Binder mutations against a Ferrimonas nuclear transport factor 2 family protein

Target sequence: MLFSIIAGQAKADIVPEQVEAPSKQIPDAIQLANEYLAALTARDYGKLSRFYSRETKFVDRTAKKTLTGGSDILTFLRRIHVYTLDYSFEVDHAFHSGSLVVYIGTYKYKSRGDLFGKPGQNIELQIPGVTTIEVDLNDREIKTHTDLLDYDTMRDQLAAQ

Starting binder: KKKTVEVEIDYKNDKLVALALEVIAEQYKKMGASTIRLRTPRKSKAFRDMLKDKLKKQGIKLEFLD

Backbone model:
């Protein structure tokens, strides 16, 4: 069998990979937060509802807004995305400490401009920012979603469109 | 309680790094941390002093790992 050669070269296998398992392992907190963010950016409200409880907080620190509970959070998300054509989060850097997961990246929007003071035209935004997700690994839910977004950059982009 | 947390942020946008540290410092303080040790390729003294001052106002000592 050709894969017998790996054994011959296993002399080449320098370190038992399980010793450095972190290179192949995604910490449980990051895995859960990644699943949540995927549902969020896919606008999959059915999956999202499973991540929220009555105590979950959704925080926009720049706008000084906090929503509590899955019902209010989902109502808000449905409303802000009513005109959304495309929505993604380009993650440039991610890490965790315990149950706190931190993402640094750019939210990318394509939308009708109605909610952004641009009715009758489409807009595109690339909003740099930080999102933190505090997870509850026992219940596999989100305790807190916090955004700190660069709305000054967003405002400049809107003015230029 | 003298909990120290080490963080690595290999990211070049100074504004976003400062935003990340603001949120992180607030959360780690809630978890009992008093010191953050940061590894970053950004060596600017002015930037590092600004970050130290920013986190000091939040009650967190910032140290750099070089």
């Amino acid at each position: 069998m050709l894969f017998s050669i790996i054994a011959g070269q296993a002399k080449a296998d320098i370190v038992p990979e399980q010793v450095e398992a972190p290179s192949k392992q995604i910490p449980d907190a990051i895995q859960l937060a990644n699943e949540y963010l995927a549902a969020l950016t896919a606008r999959d409200y059915g999956k999202l509802s499973r991540f929220y409880s009555r105590e979950t907080k959704f925080v926009d620190r720049t706008a000084k807004k906090t929503l509590t509970g899955g019902s209010d959070i989902l109502t808000f998300l449905r409303r802000i995305h009513v005109y959304t054509l495309d929505y993604s989060f380009e993650v440039d850097h991610a890490f965790h400490s315990g149950s706190l997961v931190v993402y640094i990246g750019t939210y990318k929007y394509k939308s009708r401009g109605d909610l952004f003071g641009k009715p009758g035209q489409n807009i595109e935004l690339q909003i740099p920012g930080v999102t933190t997700i505090e997870v509850d690994l026992n219940d596999r839910e989100i305790k807190t979603h916090t955004d700190l977004l660069d709305y000054d950059t967003m405002r400049d982009q809107l003015a230029a469109q | 309680k003298k909990k120290t947390v080490e963080v690595e942020i290999d990211y070049k946008n100074d504004k976003l790094v400062a935003l990340a540290l603001e949120v992180i410092a607030e959360q780690y303080k809630k978890m009992g941390a008093s010191t953050i040790r940061l590894r970053t390729p950004r060596k600017s003294k002015a930037f590092r002093d600004m970050l130290k001052d920013k986190l000091k106002k939040q009650g967190i000592k910032l140290e750099f790992l070089d």

All structures and binding effects here are computed predictions, and none is an experimental finding.

1. What would you expect if Glu8→Asn were applied to the binder's first strand? Result: Expect roughly unchanged binding, so the starting design remains the running best. Both side chains only graze target His93 and Phe95, which suggests that the charge here matters little.

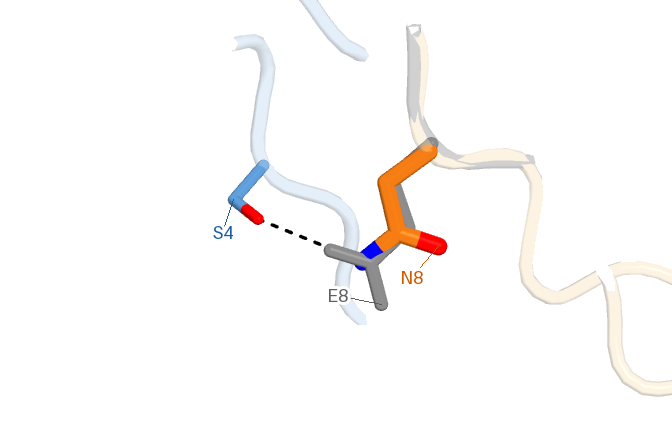
Glu8→Asn near target Ser4, with the old binder laid onto the new pose, the old side chain gray, the new one orange and the target blue. Each close-up shows one of several predicted models, with close polar atoms joined by dashes; the text follows the consensus of the predictions, so the two can differ.

2. Is the binder worse after Leu55→Ala, in its second helix, than the running best? Result: No, it is predicted to bind better, and becomes the running best. Neither leucine nor alanine makes lasting contact with the target, and binder Tyr28 loses a hydrogen bond to target Ser97. The contacts do not explain the gain.

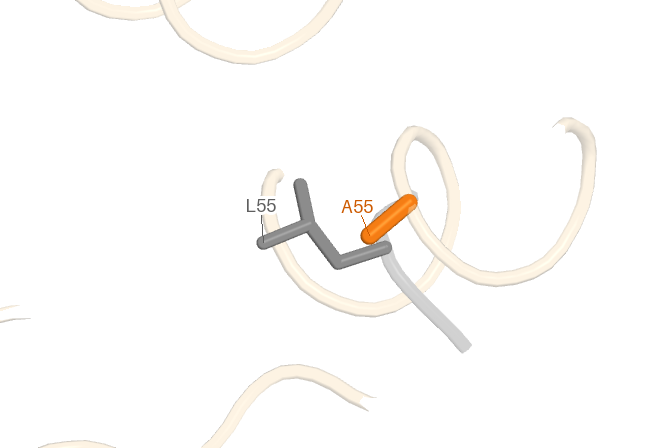
Leu55→Ala, with no target residue near enough to draw.

3. Which tag fits the first-helix variant Val23→Ile, Ile24→Leu and Tyr28→Leu: better, worse or tie? Result: Worse, as predicted, and it is dropped. Binder Ile23 adds target Val130 and Thr146 to its neighbors, while position 24 trades target Val102 for Phe95. Binder Leu28 keeps target Leu100 but loses Ser97. Removing the ring may be costly, though no mutation is isolated.

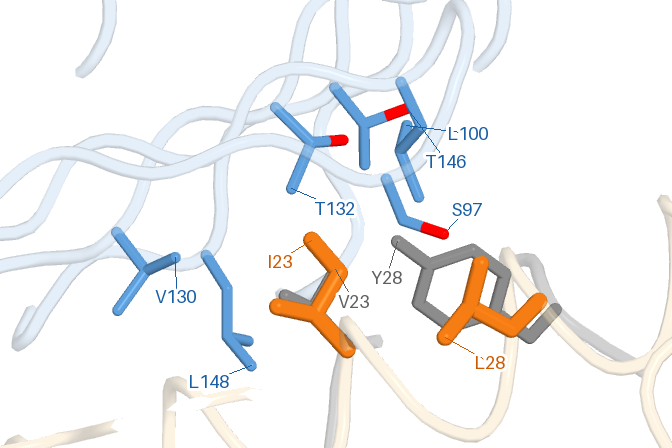
Val23→Ile and Tyr28→Leu with target Ser97, Leu100, Val130, Thr132, Thr146 and Leu148.

4. What would you expect from Tyr28→Phe alone? Result: Expect about the same binding, and the running best stays. The binder's ring still lies against target Ser97 and Leu100. Its hydrogen bond to the Ser97 backbone goes, as does binder Met31's contact with target Glu134. The hydroxyl seems dispensable.

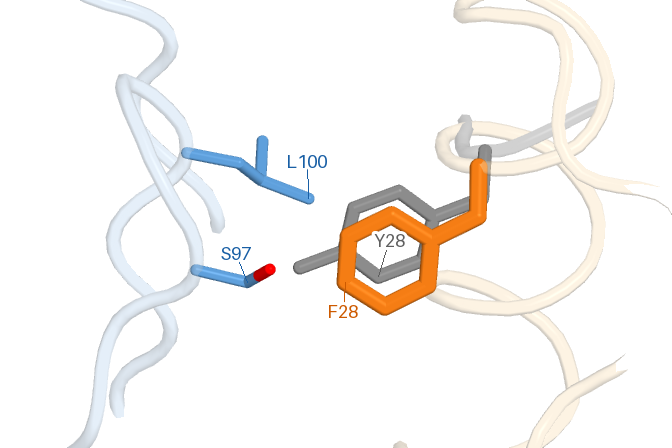
Tyr28→Phe with target Ser97 and Leu100.

5. Is the binder worse after Glu8→Met, Asp10→Thr and Tyr11→Asn, in the first strand and following loop? Result: Yes, it is predicted to bind far worse, and the variant is discarded. Binder Thr10 and the Met8 backbone gain hydrogen bonds to target His93, and Asn11 keeps one to target Asp92. However, the tyrosine's packing against target Asp92, His93 and Ile104 disappears. That lost surface is a plausible cause, though the three mutations cannot be separated.

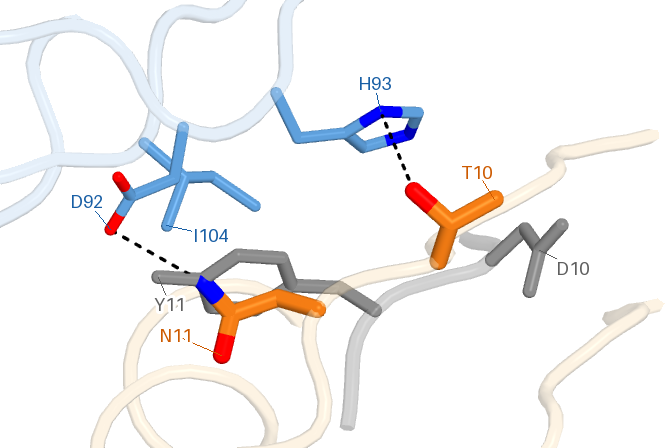
Tyr11→Asn and Asp10→Thr with target Asp92, His93 and Ile104.

6. How would you tag Leu19→Met, in the binder's first helix: better, worse or tie? Result: Better, by a large predicted margin, making this the running best. Leucine meets only target Leu148, whereas methionine also reaches Leu149 and Asp150. Its longer, flexible side chain probably follows this edge of the target's sheet more closely.

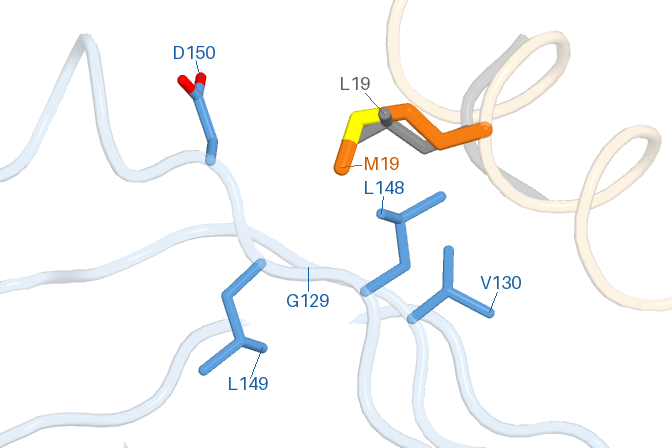
Leu19→Met with target Gly129, Val130, Leu148, Leu149 and Asp150.

7. What would you expect if Ile24→Ser, Tyr28→Phe and Gln58→Glu were applied together? Result: Expect stronger binding, probably, and all three are carried forward. In the binder's second helix, Glu58 turns a glancing contact with target Arg61 into a salt bridge. Binder Ser24 meets target Phe95 instead of Val102, Phe28 keeps its packing without the hydrogen bond, and Val23 gains target Thr146. Tyr28→Phe was neutral alone, so the gain likely involves one or both of the others.

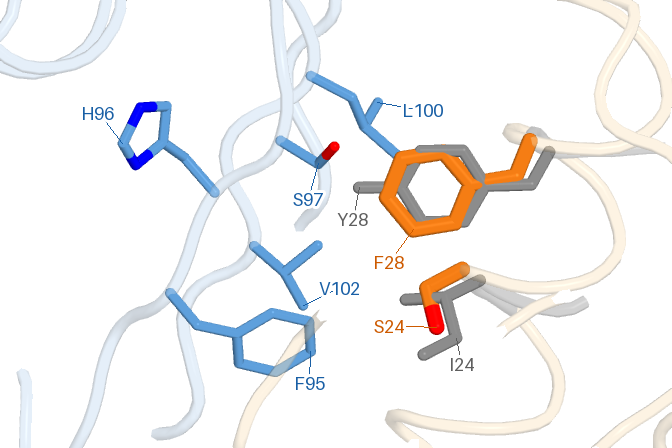
Tyr28→Phe and Ile24→Ser with target Phe95, His96, Ser97, Leu100 and Val102.

8. Is the binder worse after Met19→Ile than the running best? Result: Yes, predicted binding is much weaker, so methionine stays. Isoleucine keeps target Leu148 but exchanges Leu149 for Val130. Binder Val23 loses target Thr146, while binder Gln27 gains hydrogen bonds to target Thr132 and Thr146. A shorter side chain that branches near the backbone probably fits poorly here.

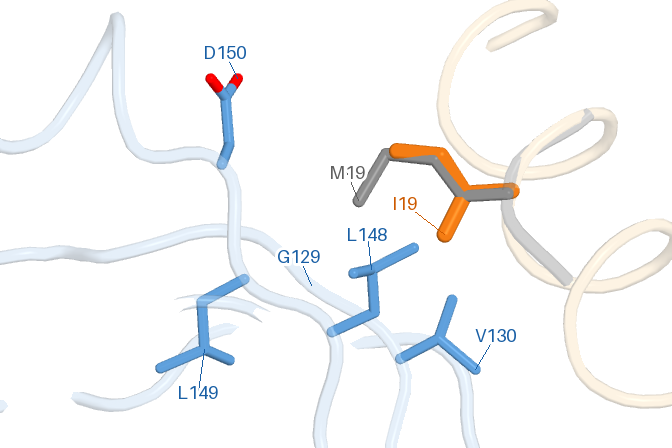
Met19→Ile with target Gly129, Val130, Leu148, Leu149 and Asp150.

9. Is the variant Glu6→Ala, Tyr11→Phe and Gln27→Ser better, worse or a tie? Result: Worse, in the prediction, and it is set aside. Binder Phe11 keeps the ring's contacts but cannot hydrogen-bond to target Asp92. Binder Ala6 gives up a faint strand contact with target Ser97, and Ser27 still meets target Leu100. The missing hydroxyl may matter, but it is not tested alone.

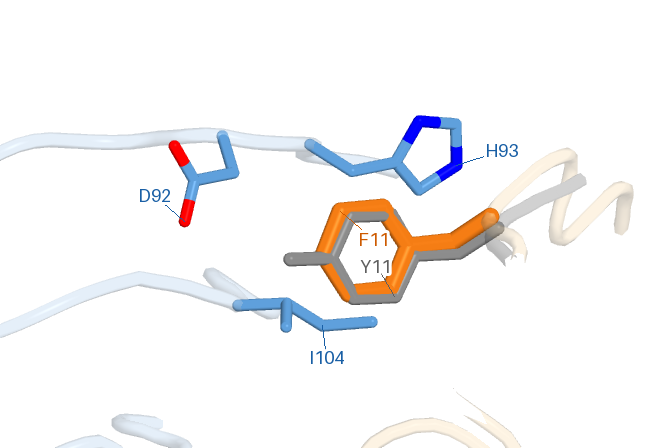
Tyr11→Phe with target Asp92, His93 and Ile104.

10. What would you expect from restoring the binder's tyrosine with Phe28→Tyr? Result: Expect little change in binding, so phenylalanine stays. The hydrogen bond to the backbone of target Ser97 returns, and the ring still covers Ser97 and Leu100. Again the hydroxyl appears to add little.

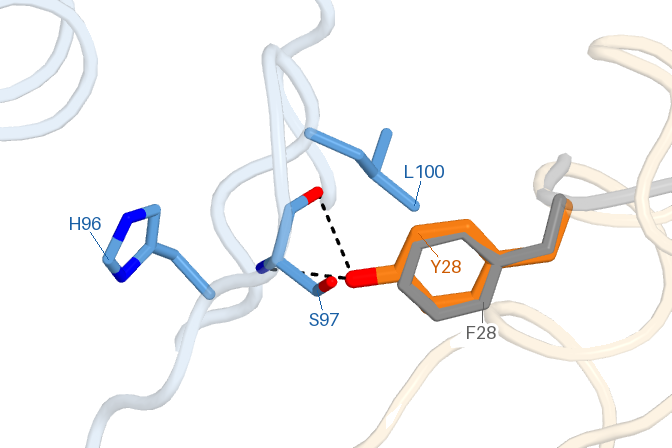
Phe28→Tyr with target His96, Ser97 and Leu100.

11. Is the binder worse after Val23→Tyr, midway along its first helix? Result: Yes, it is expected to bind far worse, and valine is retained. Valine nestles among target Arg61, Thr132, Thr146 and Leu148, while tyrosine loses both threonines. Binder Met19 also loses target Leu149, and binder Glu22 its salt bridge to Arg61. The bulky ring probably displaces the helix, which new contacts from the binder's first strand do not offset.

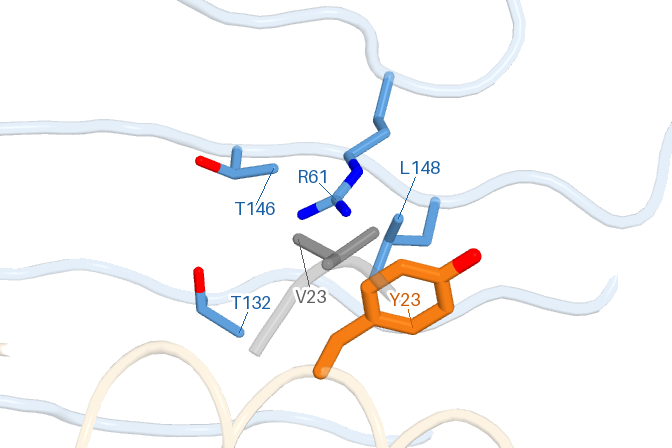
Val23→Tyr with target Arg61, Thr132, Thr146 and Leu148.

12. Which tag suits Phe28→Asp: better, worse or tie? Result: Worse, with a large predicted loss, so it is not kept. The binder's aspartate hydrogen-bonds to target Ser97 but gives up the packing against Ser97 and Leu100. A small, charged group seems a poor substitute for a ring beside that nonpolar leucine.

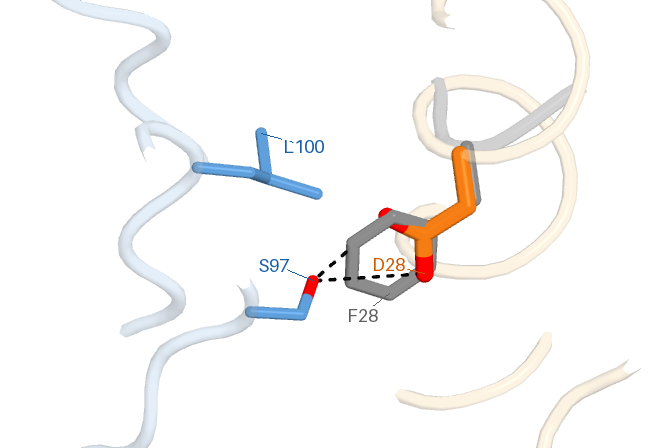
Phe28→Asp with target Ser97 and Leu100.

13. What would you expect from Leu16→Glu, Met19→Lys and Val23→Ala, all in the binder's first helix? Result: Expect far weaker binding, and the running best stands. The variant cannot be placed reliably, so its contacts are unknown. In the running best, these positions cover target residues including Ile104, Pro128, Thr132, Leu148 and Leu149. Adding two charges and shrinking the valine plausibly spoils this nonpolar packing, though each mutation's share is unclear.

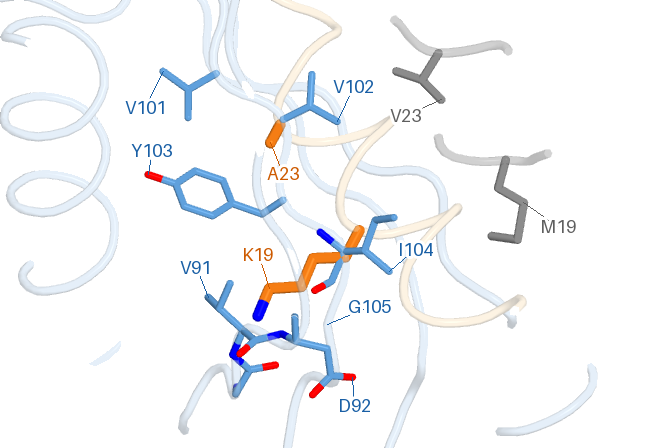
Val23→Ala and Met19→Lys, with the variant laid onto the earlier pose, shown with target Glu90 to Asp92 and Val101 to Gly105.

14. Is the binder worse after Glu8→Ile, Glu26→Asp and Gln27→Leu? Result: Yes, it is modelled to bind worse, and none is adopted. Binder Ile8 remains peripheral, Asp26 keeps the salt bridge to target Arg61, and Leu27 adds target Thr132. Elsewhere, binder Ser24 loses target Phe95 and binder Met31 loses target Glu134. The helix may shift, but the contacts single out no mutation.

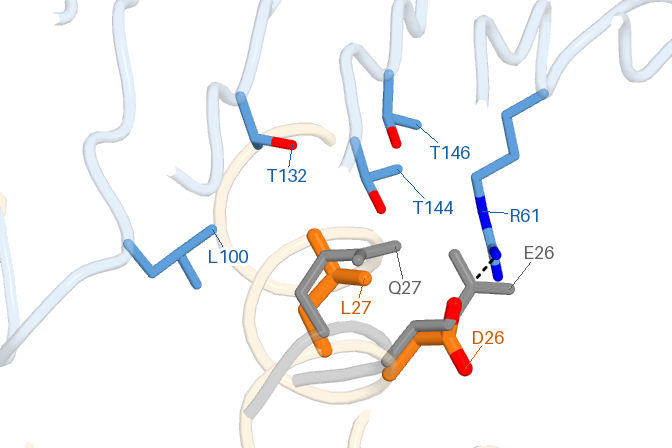
Gln27→Leu and Glu26→Asp with target Arg61, Leu100, Thr132, Thr144 and Thr146.

15. How would you tag Met19→Val: better, worse or tie? Result: Worse, by prediction, so methionine remains. Like isoleucine, valine meets target Val130 and Leu148 but misses Leu149. Binder Lys15 and Glu22 lose their salt bridges to target Asp150 and Arg61, though binder Gln27 gains a hydrogen bond to target Thr132. Methionine's reach again appears useful.

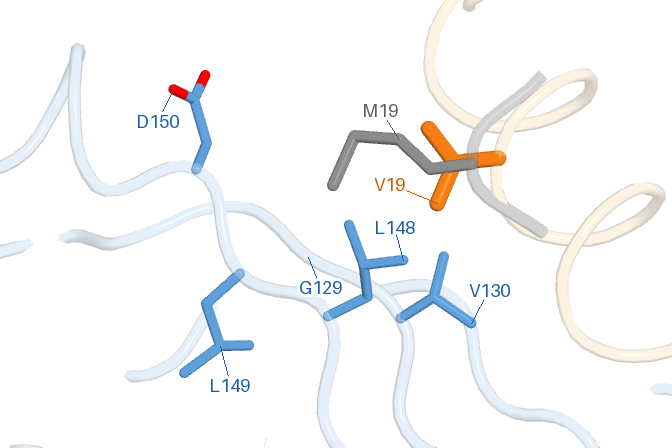
Met19→Val with target Gly129, Val130, Leu148, Leu149 and Asp150.

16. What would you expect from Met31→Phe, late in the binder's first helix? Result: Expect much weaker binding, and the mutation is dropped. Both side chains meet target Leu100 and Glu134, and binder Gln27 even gains a hydrogen bond to target Thr146. These contacts leave the loss unexplained, although a rigid ring may fit less easily than methionine.

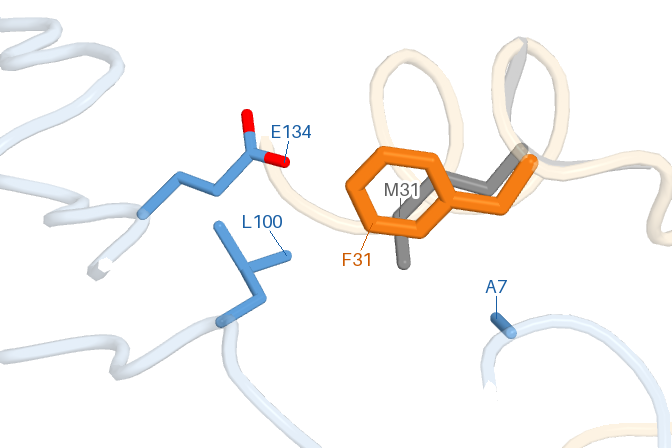
Met31→Phe with target Ala7, Leu100 and Glu134, the old binder laid onto the new pose.

17. Is the binder worse after Ala20→Phe, in its first helix? Result: Yes, it is predicted to bind far worse, and alanine stays. Alanine sits against target Ile104 and Val130, whereas the variant has no dependable modelled position. There is probably no room for a ring between helix and sheet.

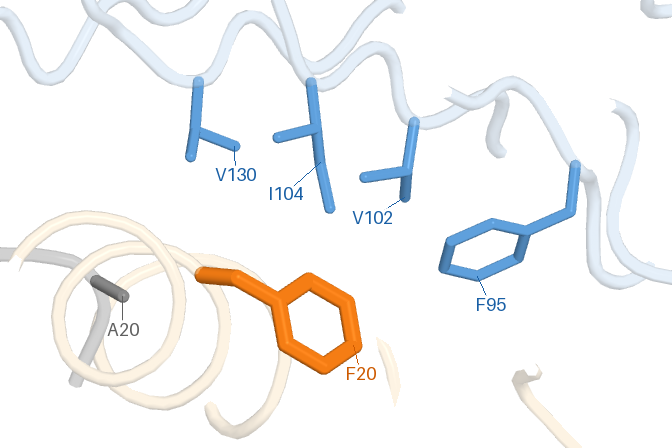
Ala20→Phe with target Phe95, Val102, Ile104 and Val130.

The best design overall is variant 7, which carries Leu19→Met, Ile24→Ser, Tyr28→Phe, Leu55→Ala and Gln58→Glu. It is predicted to bind far better than the starting binder, with a confidently modelled interface.

Final binder: KKKTVEVEIDYKNDKLVAMALEVSAEQFKKMGASTIRLRTPRKSKAFRDMLKDKAKKEGIKLEFLD

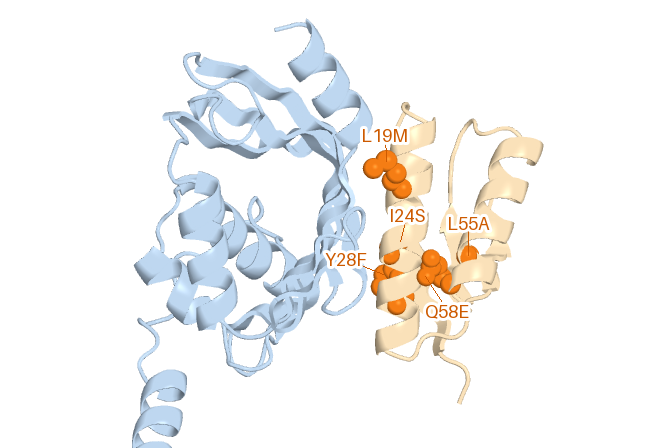
The final complex, with the target pale blue, the binder pale orange and side chains that differ from the start as orange spheres.

What does this target want from a binder? The predictions favor a helix lying closely along its sheet. Binder Leu16 covers target Ile104 and Pro128, and a long, flexible Met19 reaches target Leu148 and Leu149. Small residues suit binder positions 20, against target Ile104 and Val130, and 23, against target Thr132, Thr146 and Leu148. Position 28 favors either phenylalanine or tyrosine beside target Leu100, and position 31 favors methionine over phenylalanine.

Beside the helix, binder Val7 and Ile9 cover target Phe95, and Tyr11 appears worth keeping for its packing and its hydrogen bond to target Asp92. The favored design also pairs binder Glu22, Glu26 and Glu58 with target Arg61, and binder Lys15 with target Asp150, though none of these salt bridges is tested alone.

The predictions disfavor rings at binder positions 20 and 23, isoleucine or valine at 19, and charges on the helix's nonpolar face. Extra hydrogen bonds do not appear to repay lost packing.